# Minibinder substitutions against ribosomal protein bL25

This site on the large ribosomal subunit protein bL25 from Eubacteriales mixes oily and charged chemistry. Leucine, valine, isoleucine and aromatic side chains from helices and strands lie among lysines, arginines and aspartates. A binder has to cover the nonpolar surface without stranding those charges away from water or a partner.

Target sequence: MAETAKLDINIRPDVSKVERKRLRREGYLLGNISRKGMDSVAIAVKLEEFHRALKNYGRNAVFTLSGDDNTNYNVMVKDVVVTPPAYDFIHVDFHEVSLTETVKADVAIRFVGAEFVEAKRLIINRLMDVIPVKGLPQDIPDDITIEVTKMELGDSVSIADVKFPEGITPDIETDQMVLTINEAKTQAEETKSETVETESETETV

Starting binder, 80 residues: GGMSKEEVEELFDELFDELERLYERKKRRRGGDDDDDDDLFEDFYYFYENFEIMMFFFDVEELLEIMQRASDEFLEFFSQ

Structures and binding changes were all computed predictions for each variant, and none was measured. Each mutant was built on the incumbent, the best design up to that point, and its substitutions were carried forward only if it displaced that design.

## D35E

Binder Asp35, in helix 2, had no steady contact with the target. When D35E was introduced, predicted binding stayed about the same, and the starting design remained the incumbent. Glu35 found no partner either, so this conservative change probably lay outside the interface.

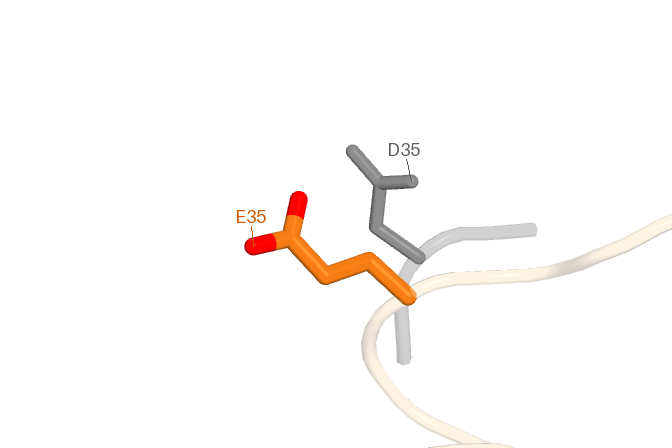
D35E is shown with the old side chain in gray and the new in orange; target residues, blue in these close-ups, are too distant to appear here. These views use one predicted model apiece and draw its polar contacts as dashes; the discussion ignores those that don't recur across predictions.

## Y45R + E52P + E73R

In binder helix 2, Tyr45 had no steady target contact and Glu52 lay against target His51. Glu73, in helix 3, touched target Ala86. Under these substitutions, predicted affinity went up, and the mutant became the incumbent.

Arg45 stayed off the target, and Pro52 kept the His51 contact. Arg73 still touched Ala86 and formed a salt bridge with target Asp88, which binder Arg69 gave up. Reversing a charge near an aspartate may have helped, but no substitution could be credited separately.

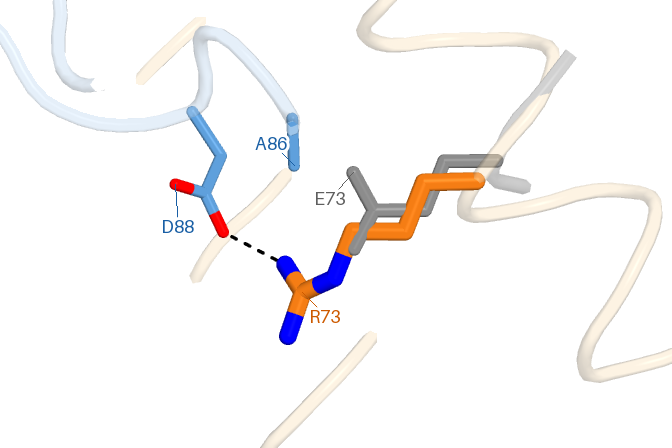
E73R is shown with target Ala86 and Asp88.

## E42Q + I53M + F57L

In binder helix 2, Glu42 touched target Arg25. Ile53 nestled among target Leu47, Phe50, His51, Leu54 and Ile90, while Phe57 met target Leu54, Arg59, Val77 and Val80. In the modelled complex, this mutant bound far less favorably than the incumbent. It had no reliable placement on the target. Reshaping two central hydrophobic side chains at once plausibly spoiled the fit.

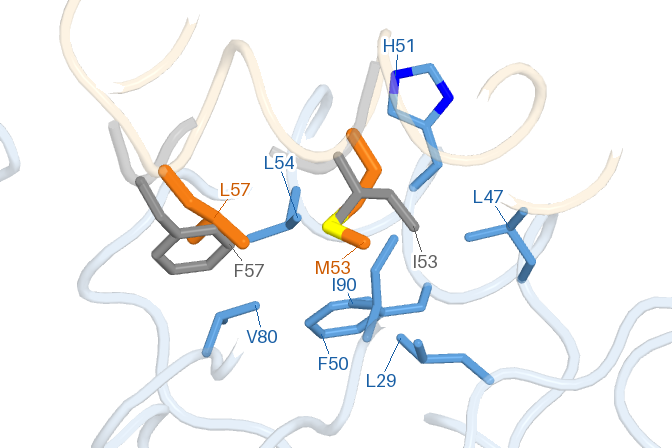
I53M and F57L are shown with target Leu29, Leu47, Phe50, His51, Leu54, Val80 and Ile90.

## N50A

Binder Asn50, in helix 2, rested on target Leu47 and Ile90. With N50A included, the binder was predicted to outbind the incumbent, and it took over that role.

Ala50 only grazed those two residues, while binder Tyr46 gained contact with target Leu47 and binder Arg73 shifted from target Ala86 to Tyr87. Burying an amide against hydrocarbon costs it hydrogen bonds to water. Alanine probably removed that penalty, and it also suits a helix better.

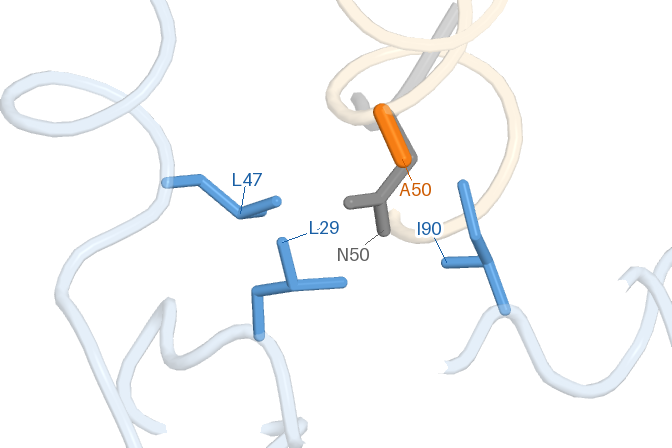
N50A is shown with target Leu29, Leu47 and Ile90.

## Y46F

Binder Tyr46, in helix 2, lay against target Arg24, Tyr28 and Leu47 and hydrogen-bonded to the Tyr28 backbone. Against the incumbent, Y46F likely tied on predicted binding and was not kept. Phe46 lost the hydrogen bond, retained the packing and added target Ile90. The hydroxyl therefore seemed dispensable, perhaps offset by the extra nonpolar contact.

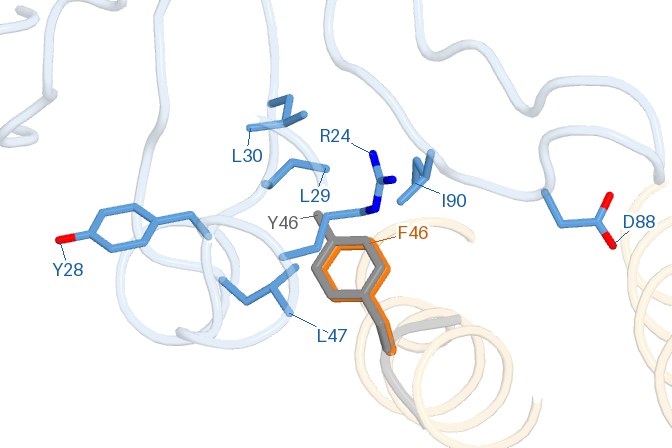
Y46F is shown with target Arg24, Tyr28, Leu29, Leu30, Leu47, Asp88 and Ile90.

## D39Q + P52N + F57I

Binder Asp39, in helix 2, formed salt bridges with target Lys21 and Arg25, plus a backbone hydrogen bond with Arg25. Binder Pro52 touched target His51, and binder Phe57 sat by target Leu54, Arg59, Val77 and Val80. With these substitutions, the modelled complex seemed far more loosely bound. No dependable arrangement emerged, and the lost charge, lost proline or lost aromatic ring could each have contributed.

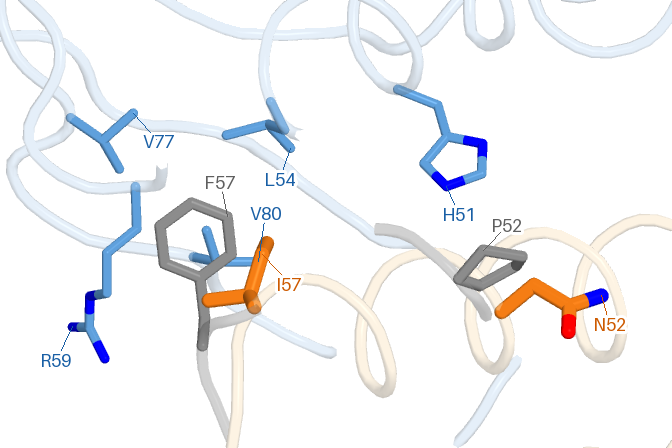
F57I and P52N are overlaid on the incumbent's pose, with target His51, Leu54, Arg59, Val77 and Val80.

## F44W + F58L + I66R

Binder Phe44, in helix 2, had no steady target contact. Phe58, in the following loop, covered target Val80 and Val82, and binder Ile66 in helix 3 also touched Val82. When all three were replaced, predicted binding weakened.

Trp44 remained off the target, Leu58 lost both valines, and Arg66 still reached Val82. Binder Tyr46 also lost its packing against target Tyr28. Uncovering the valines and setting a charge beside one were both plausible costs.

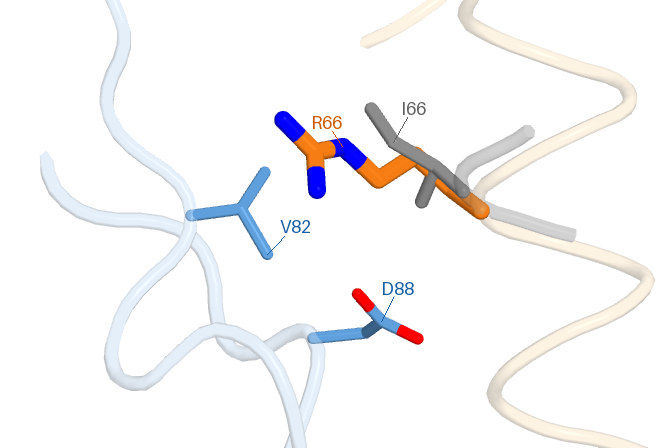
I66R is shown with target Val82 and Asp88.

## D39E

Binder Asp39 paired with target Lys21 and Arg25. Under D39E, predicted affinity held steady, and Asp39 stayed. The longer Glu39 lay against Lys21 and kept that salt bridge but lost its links to Arg25. This basic patch apparently accepted either acid without needing an exact geometry.

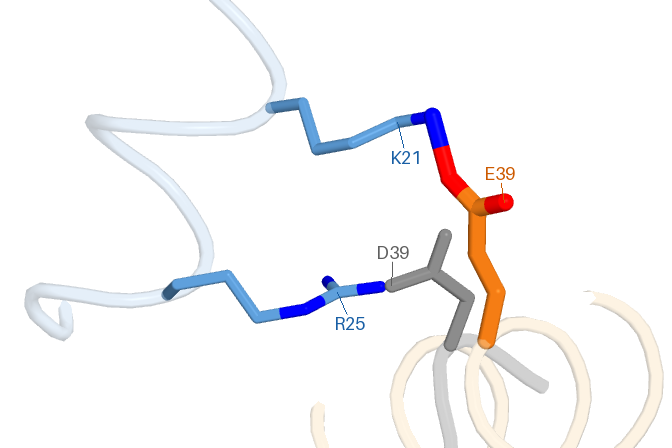
D39E is shown with target Lys21 and Arg25.

## E49L + F58S + D59E

Binder Glu49, in helix 2, only brushed target Leu47. In the binder's loop, Phe58 covered target Val80 and Val82, and Asp59 had no steady contact. In simulations, the mutant bound far less favorably than the incumbent. Its position on the target was uncertain. A small, polar serine would cover the valines poorly, although the other substitutions could also have been responsible.

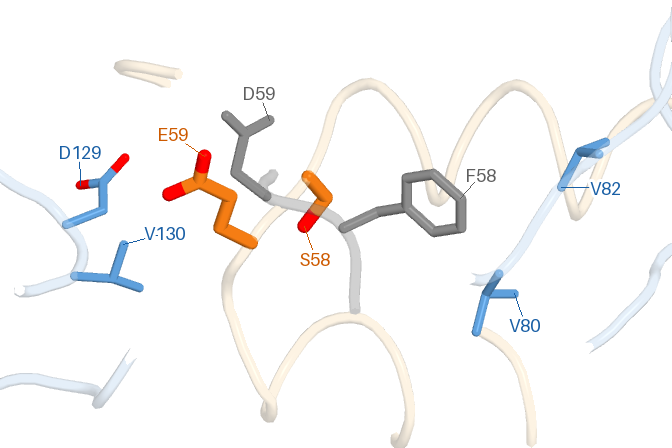
F58S and D59E are overlaid on the incumbent's pose, with target Val80, Val82, Asp129 and Val130.

## R73Q

Binder Arg73 leaned on target Tyr87 and formed a salt bridge with target Asp88. Carrying R73Q, the binder was expected to track the incumbent closely, so Arg73 was retained. Gln73 gave up both interactions and touched target Pro84 instead. The salt bridge thus seemed optional. If this position contributed to the earlier gain, removing glutamate may have mattered more than adding arginine.

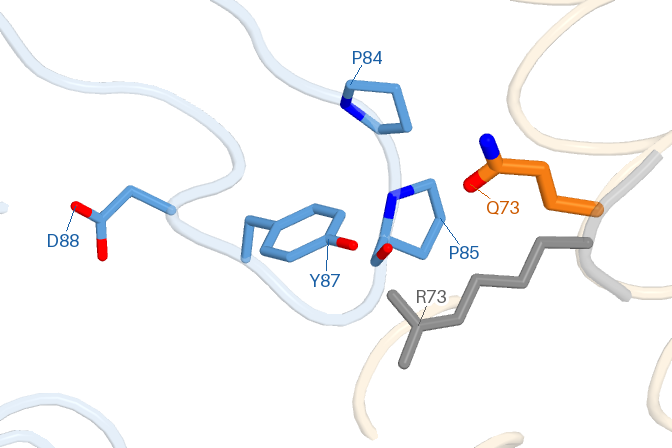
R73Q is shown with target Pro84, Pro85, Tyr87 and Asp88.

## E62K + A70Y + F74V

In binder helix 3, Glu62 and Phe74 had no steady target contact, and Ala70 just grazed target Tyr87. Against the incumbent, the mutant likely tied on predicted binding and was set aside. None of the new side chains engaged the target consistently, although binder Asp59 came against target Asp129. These positions seemed peripheral enough to tolerate changes in size or charge.

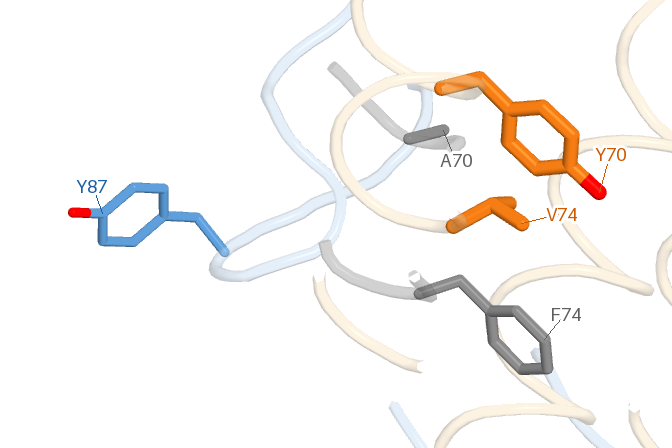
A70Y and F74V are shown with target Tyr87.

## F47L + F57L + D59N

Binder Phe47, in helix 2, lightly touched target Tyr87, and binder Asp59 had no steady contact. Binder Phe57 lay against target Leu54, Arg59, Val77 and Val80. With these substitutions, the modelled complex seemed much more loosely bound.

Binder Leu47 reached target Phe89, and Asn59 found no partner. Leu57 kept Leu54 and Val80 but lost Val77, and a backbone hydrogen bond replaced its packing on Arg59. Binder Asp39, Glu42 and Asp43 each lost an interaction with target Arg25. Leucine may have underfilled the space occupied by Phe57, though it was not tested alone.

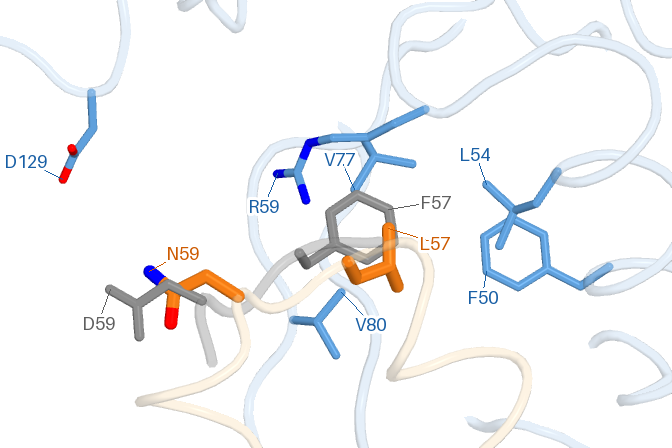
F57L and D59N are shown with target Phe50, Leu54, Arg59, Val77, Val80 and Asp129.

## P52N + F57I + I66F

Binder Pro52 touched target His51, binder Phe57 occupied its site between the target's helix and strand, and binder Ile66 met target Val82. When these substitutions were introduced, predicted binding weakened sharply, and no trustworthy complex resulted. P52N and F57I had also appeared together in an earlier large loss, which cast suspicion on the pair without separating them.

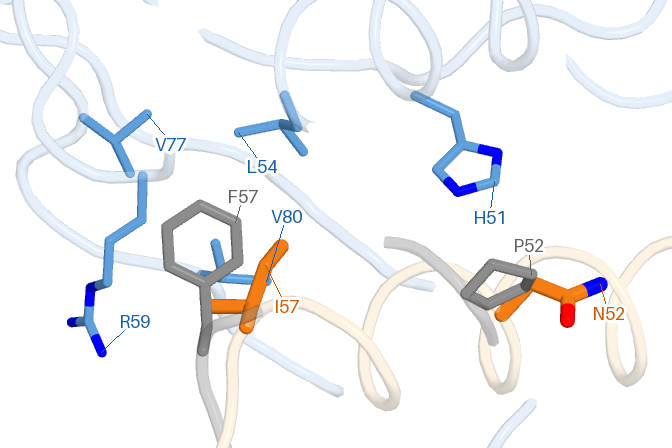
F57I and P52N are overlaid on the incumbent's pose, with target His51, Leu54, Arg59, Val77 and Val80.

## E9K + E42D + F47M

Binder Glu9, in helix 1, had no steady target contact. Binder Glu42 rested on target Arg25, and binder Phe47 skimmed target Tyr87. Under these substitutions, predicted affinity went up, and the mutant became the incumbent.

Lys9 stayed off the target and Asp42 only brushed Arg25, but Met47 packed against target Tyr87, Asp88 and Phe89. Binder Glu65 gained a hydrogen bond to Tyr87, and binder Ile66 packed against that ring as Arg73 left it. Flexible methionine may have fitted this surface better than phenylalanine, although its effect was not isolated.

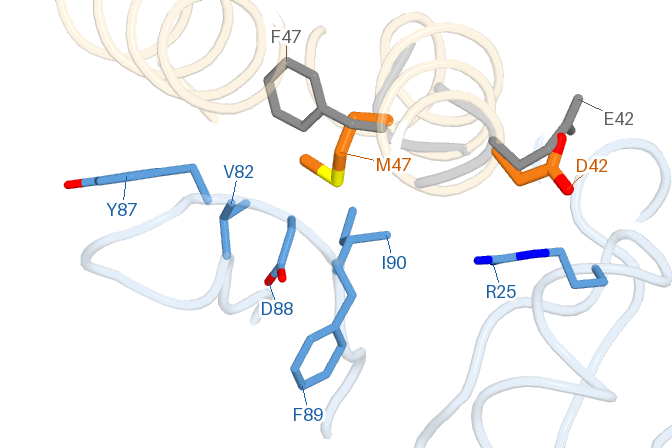
F47M and E42D are shown with target Arg25, Val82, Tyr87, Asp88, Phe89 and Ile90.

## G1S + P52I + E65A

Binder Gly1 had no steady target contact, Pro52 touched target His51, and Glu65 in helix 3 hydrogen-bonded to target Tyr87. In simulations, this mutant bound far less favorably than the incumbent. It could not be placed with confidence. Losing the hydrogen bond or proline's backbone constraint seemed likelier causes than the change at the terminus.

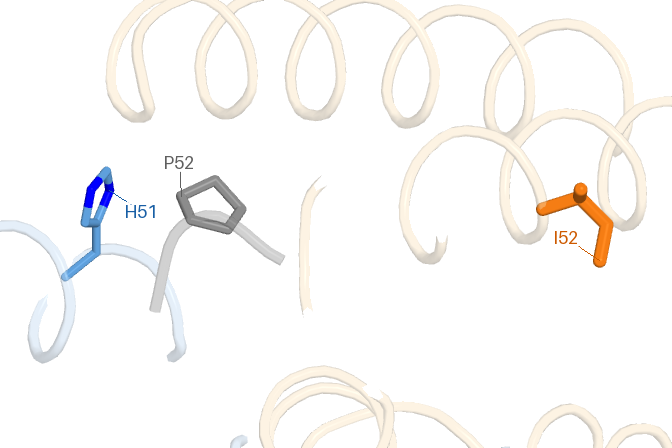
P52I is overlaid on the incumbent's pose, with target His51.

## E49I

Binder Glu49 made only glancing contact with target Leu47. With E49I included, the binder was predicted to underperform the incumbent by a wide margin, and its placement became unreliable. That slight contact did not explain so large a loss. A hydrophobic residue at this edge may have disturbed the binder's fold or how it docked.

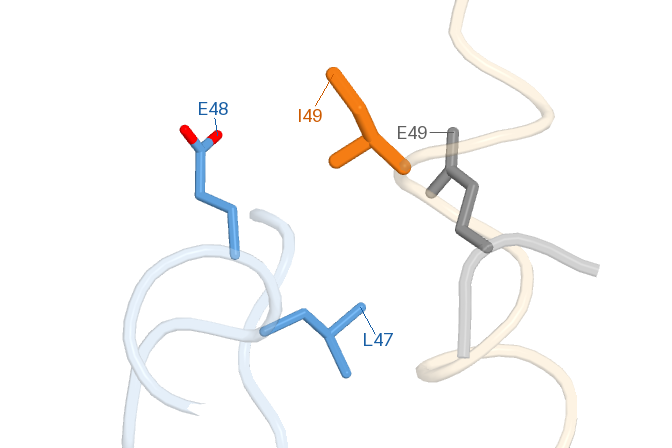
E49I is overlaid on the incumbent's pose, with target Leu47 and Glu48.

## E49W + F57M + E65P

Binder Glu49 grazed target Leu47, and binder Glu65 hydrogen-bonded to target Tyr87. Binder Phe57 contacted target Leu54, Arg59, Val77 and Val80. Against the incumbent, the mutant likely lost heavily on predicted binding.

Trp49 only brushed target Arg24, Arg25 and Leu47. Met57 kept Arg59 and Val80 but lost Leu54 and Val77. Pro65 lost the hydrogen bond and may have strained helix 3. Any of the three could have contributed.

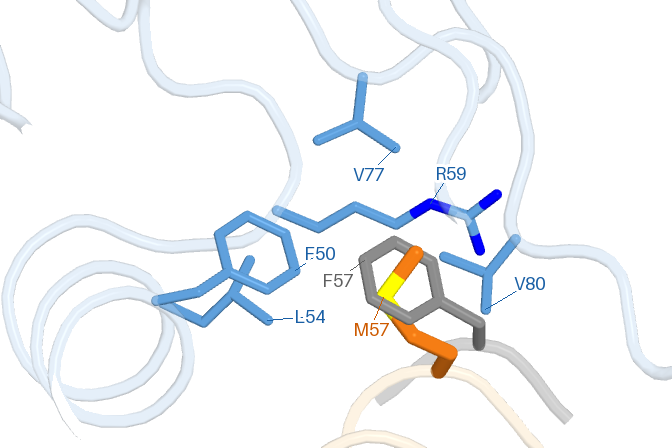
F57M is shown with target Phe50, Leu54, Arg59, Val77 and Val80.

## The resulting binder

The best design carried E9K + E42D + Y45R + F47M + N50A + E52P + E73R. It was predicted to bind far better than the starting design, with a confidently modelled interface.

Final sequence: GGMSKEEVKELFDELFDELERLYERKKRRRGGDDDDDDDLFDDFRYMYEAFPIMMFFFDVEELLEIMQRASDRFLEFFSQ

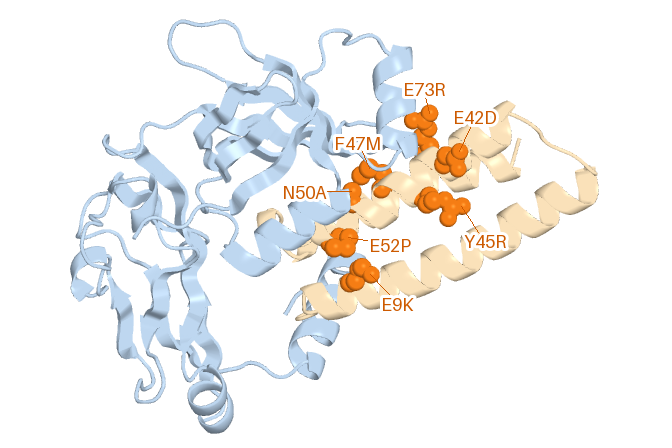
The final complex is shown with the target in pale blue, the binder in pale orange and the side chains that differ from the start as orange spheres.

## What the target wanted from a binder

The predictions favored a nonpolar face built on binder helix 2 and its following loop. Binder Ile53, Phe56 and Phe57 gathered around target Leu54, while binder Met54, Phe58 and Ile66 covered target Val82. Every mutant replacing Phe57 or Phe58 fared worse, though always alongside other substitutions, which argued for keeping both rings.

Near target Leu47 and Ile90, the predictions preferred small, nonpolar alanine to asparagine at binder position 50 and accepted either tyrosine or phenylalanine at 46. Binder Met47 and Glu65 appeared to suit target Tyr87, through packing and a hydrogen bond respectively. Either acid served at binder position 39, facing target Lys21, and either arginine or glutamine served at 73.

The clearest thing to avoid was a hydrophobic replacement for binder Glu49, since isoleucine alone caused a large predicted loss. Replacing binder Pro52 or Glu65 also accompanied large losses, but neither change was tested in isolation.